Nanobody variants against gas vesicle protein GvpU

The target is the gas vesicle protein GvpU: MAKKEENVSTDDAVLQMLLDLTDKDGVEIGITLNINGTVVAGTLVGPHTYYEGIIHSAGGVENSTLSRVLHKKFTDLKEAYISERQEEEEKKKQDMIATFIHLRDAVYISANAQSPFKSHTWWRGRIDSIDGFSFKL

The starting binder is a 118-residue nanobody: QVQLVESGGGLVQPGGSLRLSCAASGFDLENYRLTWVRQAPGKGPEWIAVIYSDGDPDRTDSTKGRFTISRDNAKNTLYLQMTSLKPEDTALYYCAKYDLRDGYFYYRGPGTQVTVSS

Predicted complex (target, then binder):
């Protein structure tokens, strides 16, 4: 039976406040997430930084059809996102609750082997799958 | 109050070097992604380089190898080291931070003029 009420996991006020800061202020915050017993650590970023990161990665490689397609598609997504958020801020409306969380350089910690990635990587996840989190001041 | 103030521009001959500075106040640079942007007369803004909160830089293609972004967290200052300057590099250079709260996607300084001419 579908509920009309808000999902409790998406209503975490502390997490939503952190997401709002990264989205509107652009701050980046070290964070660790627990997702069904799996631990993921990385740098919390706003959606605009996620989009720009992918665009910059794609824009540095002109040799690939995939790179050109991704550059175009993510540029369009970024512009649409920015336009929508600016419009909401101008109207001073209560923002919609975020449903996705974005990390730079995400690492899964439960594995015995550490990830070897030292380059910029981008990670996106659903907020309703988060059981808990901790963040660096 | 967030402020960004650029300096270090000026007139320089082709092949020369300049180091631009962007002094920040009202926030700690080390917690933010920051960018250098330039705008030449009659052209749109061009993103030059970004530095992420962990200090890792990223650069766009057109200045590859000639311009280096860096920062000094103790001085709360962002830098752009420019070498092998060309007349095409003549532009207003400014640093930028994303900030939506005041109706801006990019909070920027007034910029510093770089003019490369013989």
């Amino acid at each position: 039976m579908a509920k009309k009420e808000e999902n409790v996991s998406t209503d975490d006020a502390v997490l939503q406040m952190l997401l709002d800061l990264t989205d509107k202020d652009g701050v980046e915050i070290g964070i660790t997430l627990n997702i069904n017993g799996t631990v993921v650590a990385g740098t919390l970023v706003g959606p605009h930084t996620y989009y720009e990161g992918i665009i910059h990665s794609a824009g540095g490689v002109e040799n690939s059809t995939l790179s050109r397609v991704l550059h175009k598609k993510f540029t369009d997504l970024k512009e649409a996102y920015i336009s929508e958020r600016q419009e909401e801020e101008e109207k001073k409306k209560q923002d919609m609750i975020a449903t996705f969380i974005h990390l730079r350089d995400a690492v899964y910690i439960s594995a015995n082997a550490q990830s070897p990635f030292k380059s910029h990587t981008w990670w996106r996840g659903r907020i309703d799958s988060i059981d808990g989190f901790s963040f660096k001041l | 109050q967030v402020q960004l103030v650029e300096s270090g521009g000026g007139l320089v001959q082709p092949g020369g070097s300049l180091r631009l500075s962007c002094a920040a106040s009202g926030f700690d640079l080390e917690n933010y992604r920051l960018t250098w942007v330039r705008q030449a007369p009659g052209k749109g803004p061009e993103w030059i380089a970004v530095i992420y909160s962990d200090g890792d830089p990223d650069r766009t293609d057109s200045t590859k190898g000639r311009f280096t972004i860096s920062r000094d967290n103790a001085k709360n200052t962002l830098y752009l080291q420019m070498t092998s300057l060309k007349p095409e590099d003549t532009a207003l250079y400014y640093c930028a931070k994303y900030d939506l709260r005041d109706g801006y996607f990019y909070y920027r300084g007034p910029g510093t003029q770089v003019t490369v001419s013989s």

The site on GvpU includes a largely acidic stretch from Asp23 to Glu28, helical surfaces around His48 to His56 and Ile82 to Glu89, and the strand residues Arg104, Asp105 and Trp122. Numbering runs sequentially along each chain, with no antibody scheme. All structures and effects on binding are computed by a model, not measured.

The first design is D99T/Y104K, in the binder's CDR3 loop. Asp99 sits near the target's Asp25, while Tyr104 makes no lasting contact. The pair scores above the start and becomes the parent sequence, on which further mutations are made. Thr99 grazes target Lys24, and Lys104 stays free. Removing repulsion between two aspartates is a plausible reason, though neither mutation is tested alone.

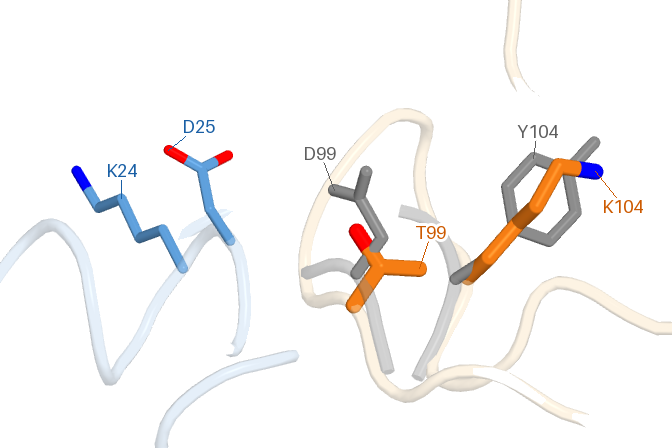
D99T/Y104K beside target Lys24 and Asp25, with old side chains in gray, new ones in orange and target residues in blue. Dashes in these pictures mark polar contacts in a single prediction; some don't hold up in repeat predictions, and the text doesn't count them.

S53K/D102N changes binder Ser53, a CDR2 residue that hydrogen bonds to target Glu28 through both backbone and side chain, and Asp102, which has no stable partner. Predicted affinity is far lower, and the model cannot place the binder reliably. Lysine complements glutamate in charge, but may be too long for this close fit.

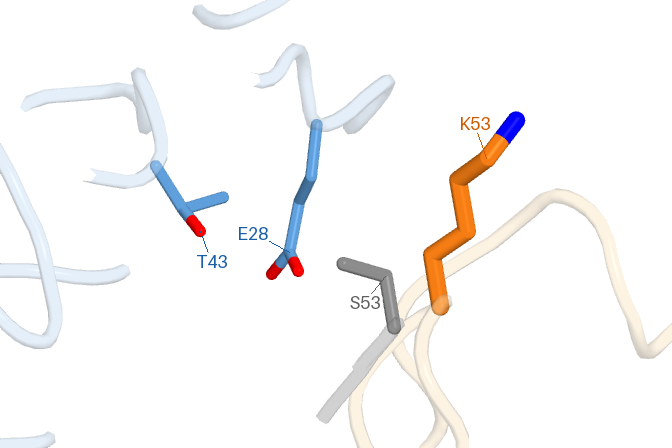
S53K with target Glu28 and Thr43.

D56T replaces a CDR2 aspartate that forms a salt bridge with target Arg104, rests against His120 and lies near Asp105. It is predicted to improve binding and joins the parent sequence. Thr56 only brushes Arg104, which suggests that easing repulsion from Asp105 is worth more than the salt bridge.

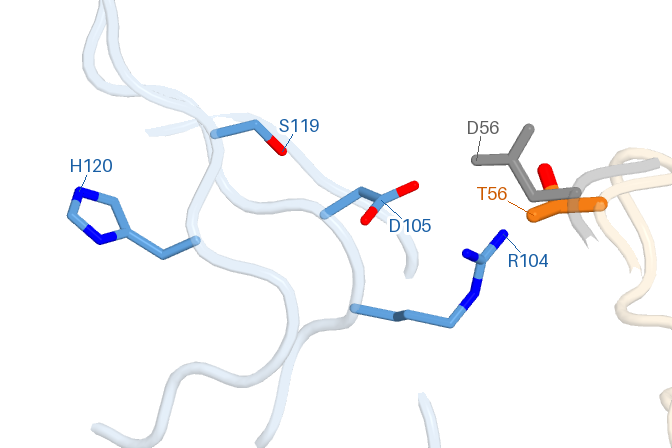
D56T with target Arg104, Asp105 and His120.

In D54S/L100Y/F105L, binder Asp54 starts out paired with target Arg104, Leu100 lies against Asp23, Lys24 and Arg85, and Phe105 covers Ile82 and Gln86. The design scores level with the parent sequence and is not kept. Tyr100 adds hydrogen bonds to target Arg85, Gln86 and Glu89, while Ser54 loses the salt bridge and Leu105 reaches only Ile82. Gains and losses may cancel.

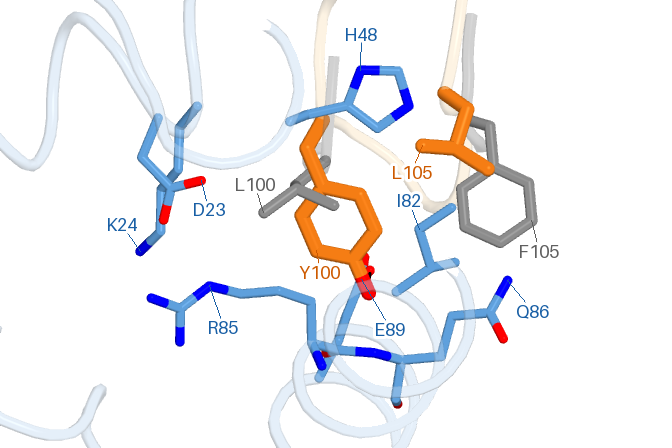
L100Y/F105L with target Lys24, Ile82, Arg85, Gln86 and Glu89.

N31D/D58K alters Asn31 in CDR1, whose backbone bonds to that of target Glu28, and Asp58 in CDR2, which hydrogen bonds to target His56. It underperforms badly in silico, with no dependable binding geometry. A new negative charge near the acidic stretch could be responsible, as could lysine beside His56.

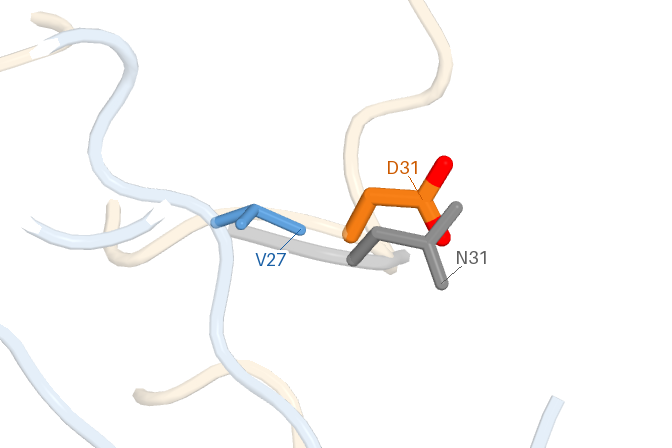
N31D near target Val27, with the variant overlaid on the parent's pose.

Y98T/F105L shrinks two CDR3 aromatics. Tyr98 hydrogen bonds to the backbone of target Asp23 and lies against Gly26, His48 and Ile82, while Phe105 touches Ile82 and Gln86. The design scores below the parent sequence. Thr98 retains only His48 and Leu105 only Ile82, so the smaller side chains probably leave this surface underfilled.

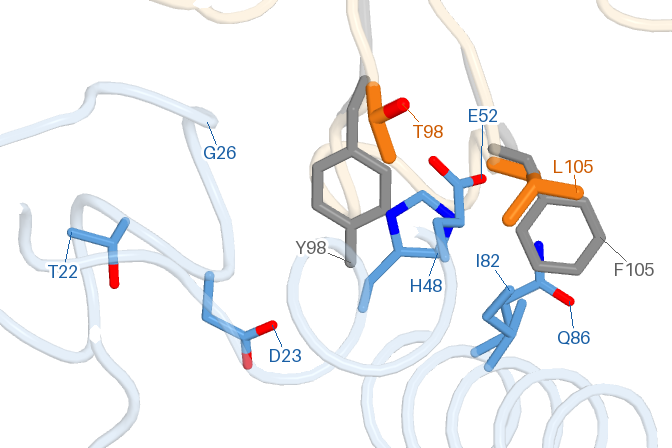
Y98T/F105L with target Asp23, Gly26, His48, Ile82 and Gln86.

S53T adds one methyl group to the binder serine that holds target Glu28. This alone is predicted to impair binding severely, and no convincing complex forms. Threonine still has a hydroxyl, so the likely problem is space, which would also fit the earlier lysine.

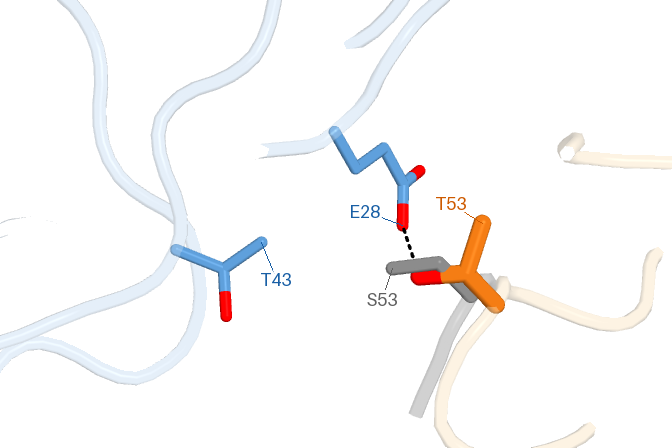
S53T with target Glu28 and Thr43.

Y106E replaces a CDR3 tyrosine that leans on target His48 and hydrogen bonds to Glu52. Predicted affinity is essentially unchanged, and the parent sequence stays. Glu106 makes no persistent contact, suggesting that the tyrosine's interactions contribute little.

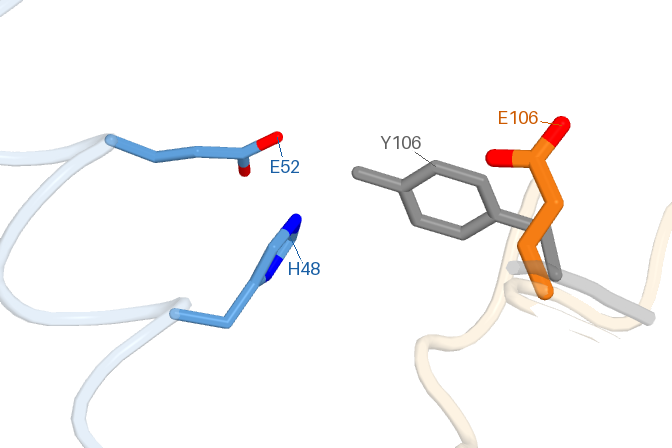
Y106E with target His48 and Glu52.

T56E/L100G/Y106K changes three binder residues: Thr56 at the edge of target Arg104, Leu100 against Asp23, Lys24 and Arg85, and Tyr106 beside His48 and Glu52. The combination underperforms in silico. The binder shifts, Gly100 loses the leucine's packing and its backbone bond to Lys24, Glu56 makes only glancing contact and Lys106 has no steady partner. A looser CDR3 may be the cause, though restoring an acid at position 56 could also hurt.

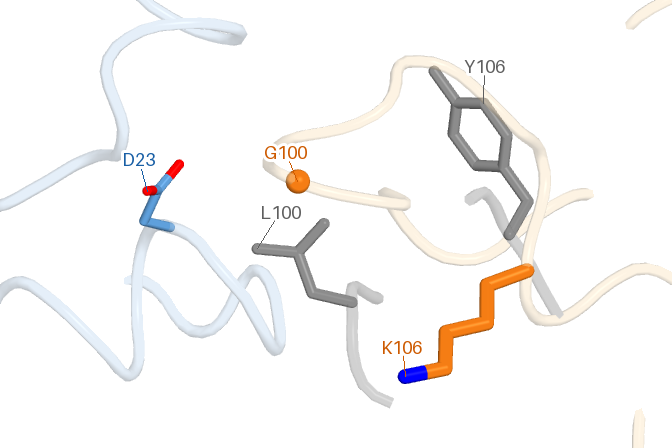
L100G/Y106K near target Asp23, with the parent binder overlaid on the new pose.

Y98T by itself removes the binder ring that spans target Asp23, Gly26, His48 and Ile82. Predicted affinity is lower. Thr98 still touches Gly26 and gains a hydrogen bond to His48, but loses Ile82 and the bond to the Asp23 backbone. The tyrosine's reach appears to matter even with Phe105 in place.

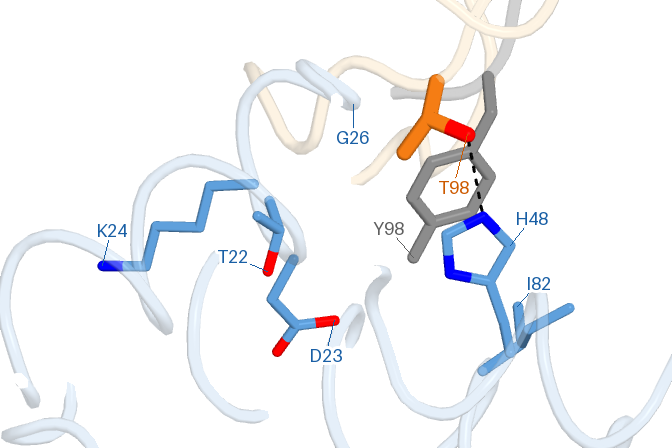
Y98T with target Asp23, Gly26, His48 and Ile82.

Y32D/Y52F/R101D touches all three binding loops. Tyr32 lies over target Asp25, Gly26 and Val27, Tyr52 meets Arg104 and Trp122, and Arg101 forms a salt bridge with Asp25. The design scores far below the parent sequence, and its placement is uncertain. Two new carboxylates near Asp25 would be expected to repel it, while the effect of Y52F cannot be separated.

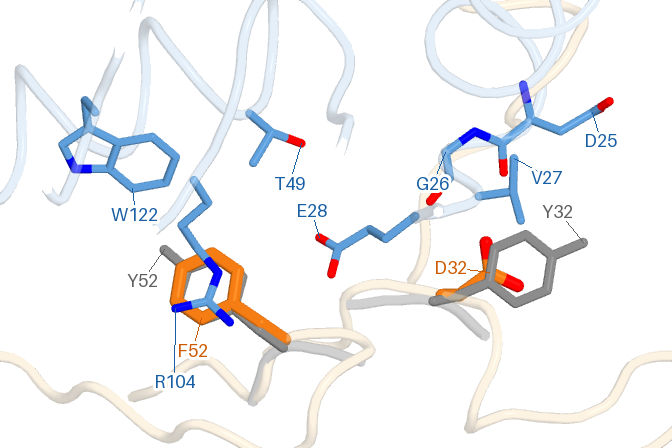
Y32D/Y52F overlaid on the parent's pose, with target Asp25, Gly26, Val27, Arg104 and Trp122.

R33A trims a CDR1 arginine that hydrogen bonds to target His48 and Thr49 and pairs with Glu52. Predicted affinity is much lower, and the model finds no trustworthy arrangement. Alanine can supply none of these side-chain bonds, so this single mutation points to Arg33 as an anchor.

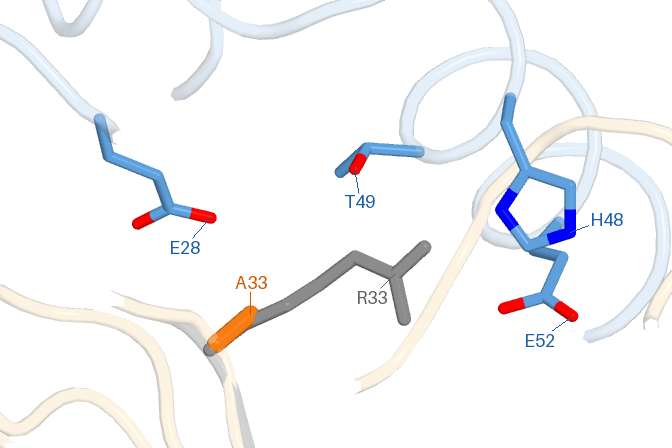
R33A overlaid on the parent's pose, with target Glu28, His48, Thr49 and Glu52.

K97Y/R101H exchanges two basic CDR3 residues that engage target Asp25, Lys97 at its backbone and Arg101 at its carboxylate. The pair is predicted to impair binding sharply, leaving no reliable complex to inspect. Losing positive charge beside an acidic patch is one likely cause, and the bulk of tyrosine may be another.

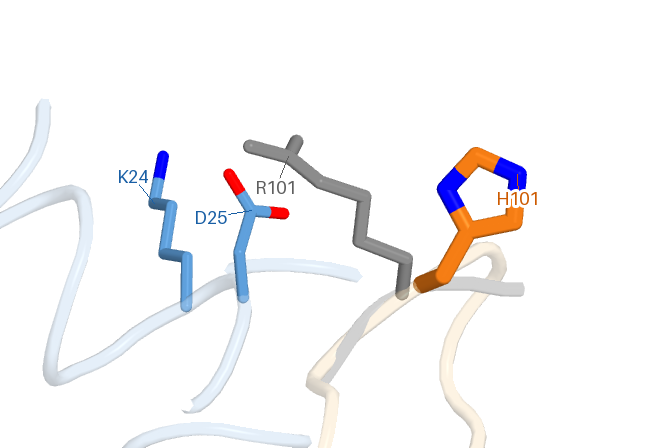
R101H with target Lys24 and Asp25.

D58Y/R101K/F105Q changes binder Asp58 on target His56, Arg101 on Lys24 and Asp25, and Phe105 on Ile82 and Gln86. It outperforms the parent sequence in silico, and all three mutations are carried forward. Tyr58 rests against His56 and bonds to its backbone, Lys101 only skims Lys24 and Asp25, and Gln105 keeps Ile82. Elsewhere, binder Tyr32 gains a hydrogen bond to Asp25, and the backbone of Lys104 gains one to Gln86. These bonds may outweigh the lost salt bridge, but no single mutation can take the credit.

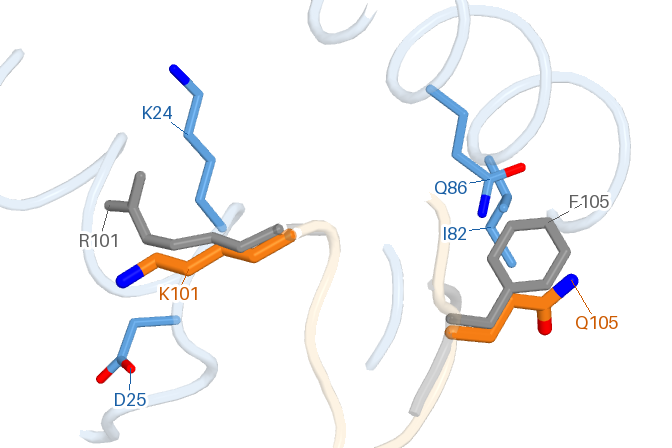
R101K/F105Q with target Lys24, Asp25, Ile82 and Gln86.

S53Y/D54Y puts two rings into CDR2, where Ser53 holds target Glu28 and Asp54 pairs with Arg104. It scores far below the new parent sequence, without a credible docked structure. Crowding at position 53 would agree with the lysine and threonine results, although Tyr54 may contribute.

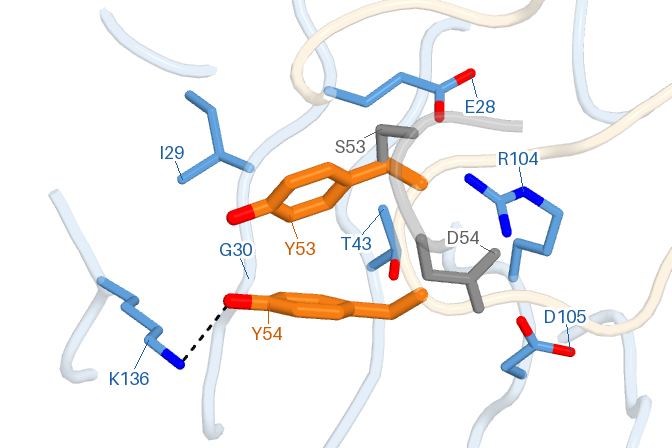
S53Y/D54Y with target Glu28, Thr43, Arg104 and Asp105.

L100W/Y106H enlarges the binder leucine that meets target Asp23, Lys24 and Arg85, and replaces the tyrosine bonded to Glu52. Predicted affinity is far lower. Trp100 actually touches more of the target, adding Ile82, Gln86 and hydrogen bonds to Asp23, while His106 has no stable partner and binder Tyr98 and Lys104 lose their bonds to Asp23 and Gln86. Tryptophan may disturb its neighbors, but the contacts do not explain so large a drop.

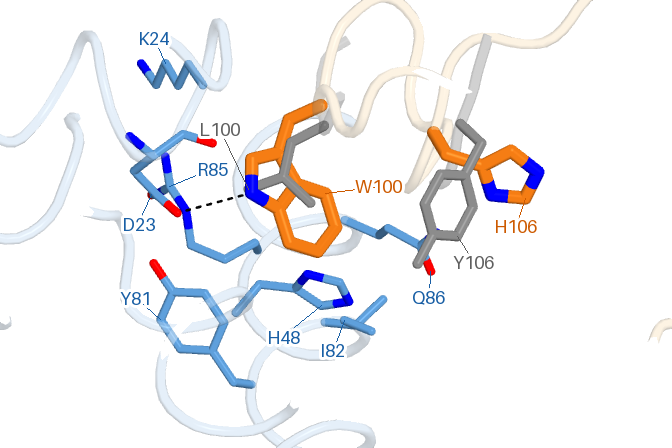
L100W/Y106H with target Asp23, Lys24, His48, Ile82, Arg85 and Gln86.

Y32F/Y58N removes the hydroxyl of binder Tyr32, a hydrogen bond partner of target Asp25, and the ring of Tyr58, which lies on His56. It scores about the same as the parent sequence and is not adopted. Phe32 keeps its packing from Asp25 to Val27, and Asn58 hardly reaches His56. Neither lost hydrogen bond seems essential, which cautions against crediting Tyr58 for the earlier gain.

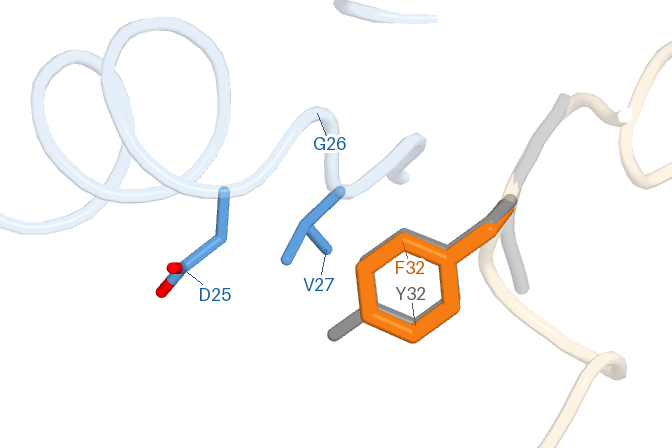
Y32F with target Asp25, Gly26 and Val27.

The best design overall carries D56T/D58Y/D99T/R101K/Y104K/F105Q. It scores far above the start, and its interface is predicted with moderate confidence.

Its sequence is: QVQLVESGGGLVQPGGSLRLSCAASGFDLENYRLTWVRQAPGKGPEWIAVIYSDGTPYRTDSTKGRFTISRDNAKNTLYLQMTSLKPEDTALYYCAKYTLKDGKQYYRGPGTQVTVSS

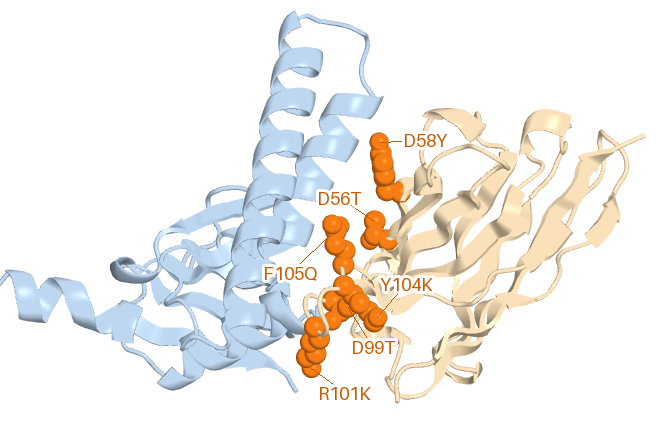
The final complex, with GvpU in pale blue, the nanobody in pale orange and side chains that differ from the start as orange spheres.

Against GvpU, the predictions most clearly favor three binder residues, each supported by a single mutation: Arg33 to engage target His48, Thr49 and Glu52, a small Ser53 to hold Glu28, and Tyr98 to reach from His48 to the Asp23 backbone. Combined mutations suggest, less firmly, an aromatic ring at binder position 32, leucine or tyrosine at 100, and basic side chains at 97 and 101 near target Asp25. Neutral threonine is favored over aspartate at 56 and probably at 99, both close to target acids. Binder positions 58, 105 and 106 accept more variety.

The predictions disfavor extra bulk at binder position 53, shortening the side chains at 33 or 98, and probably both glycine and tryptophan at 100 and new negative charge facing the target's acidic stretch. Added contacts alone do not ensure higher predicted affinity, since a side chain also has to suit the space and charge around it.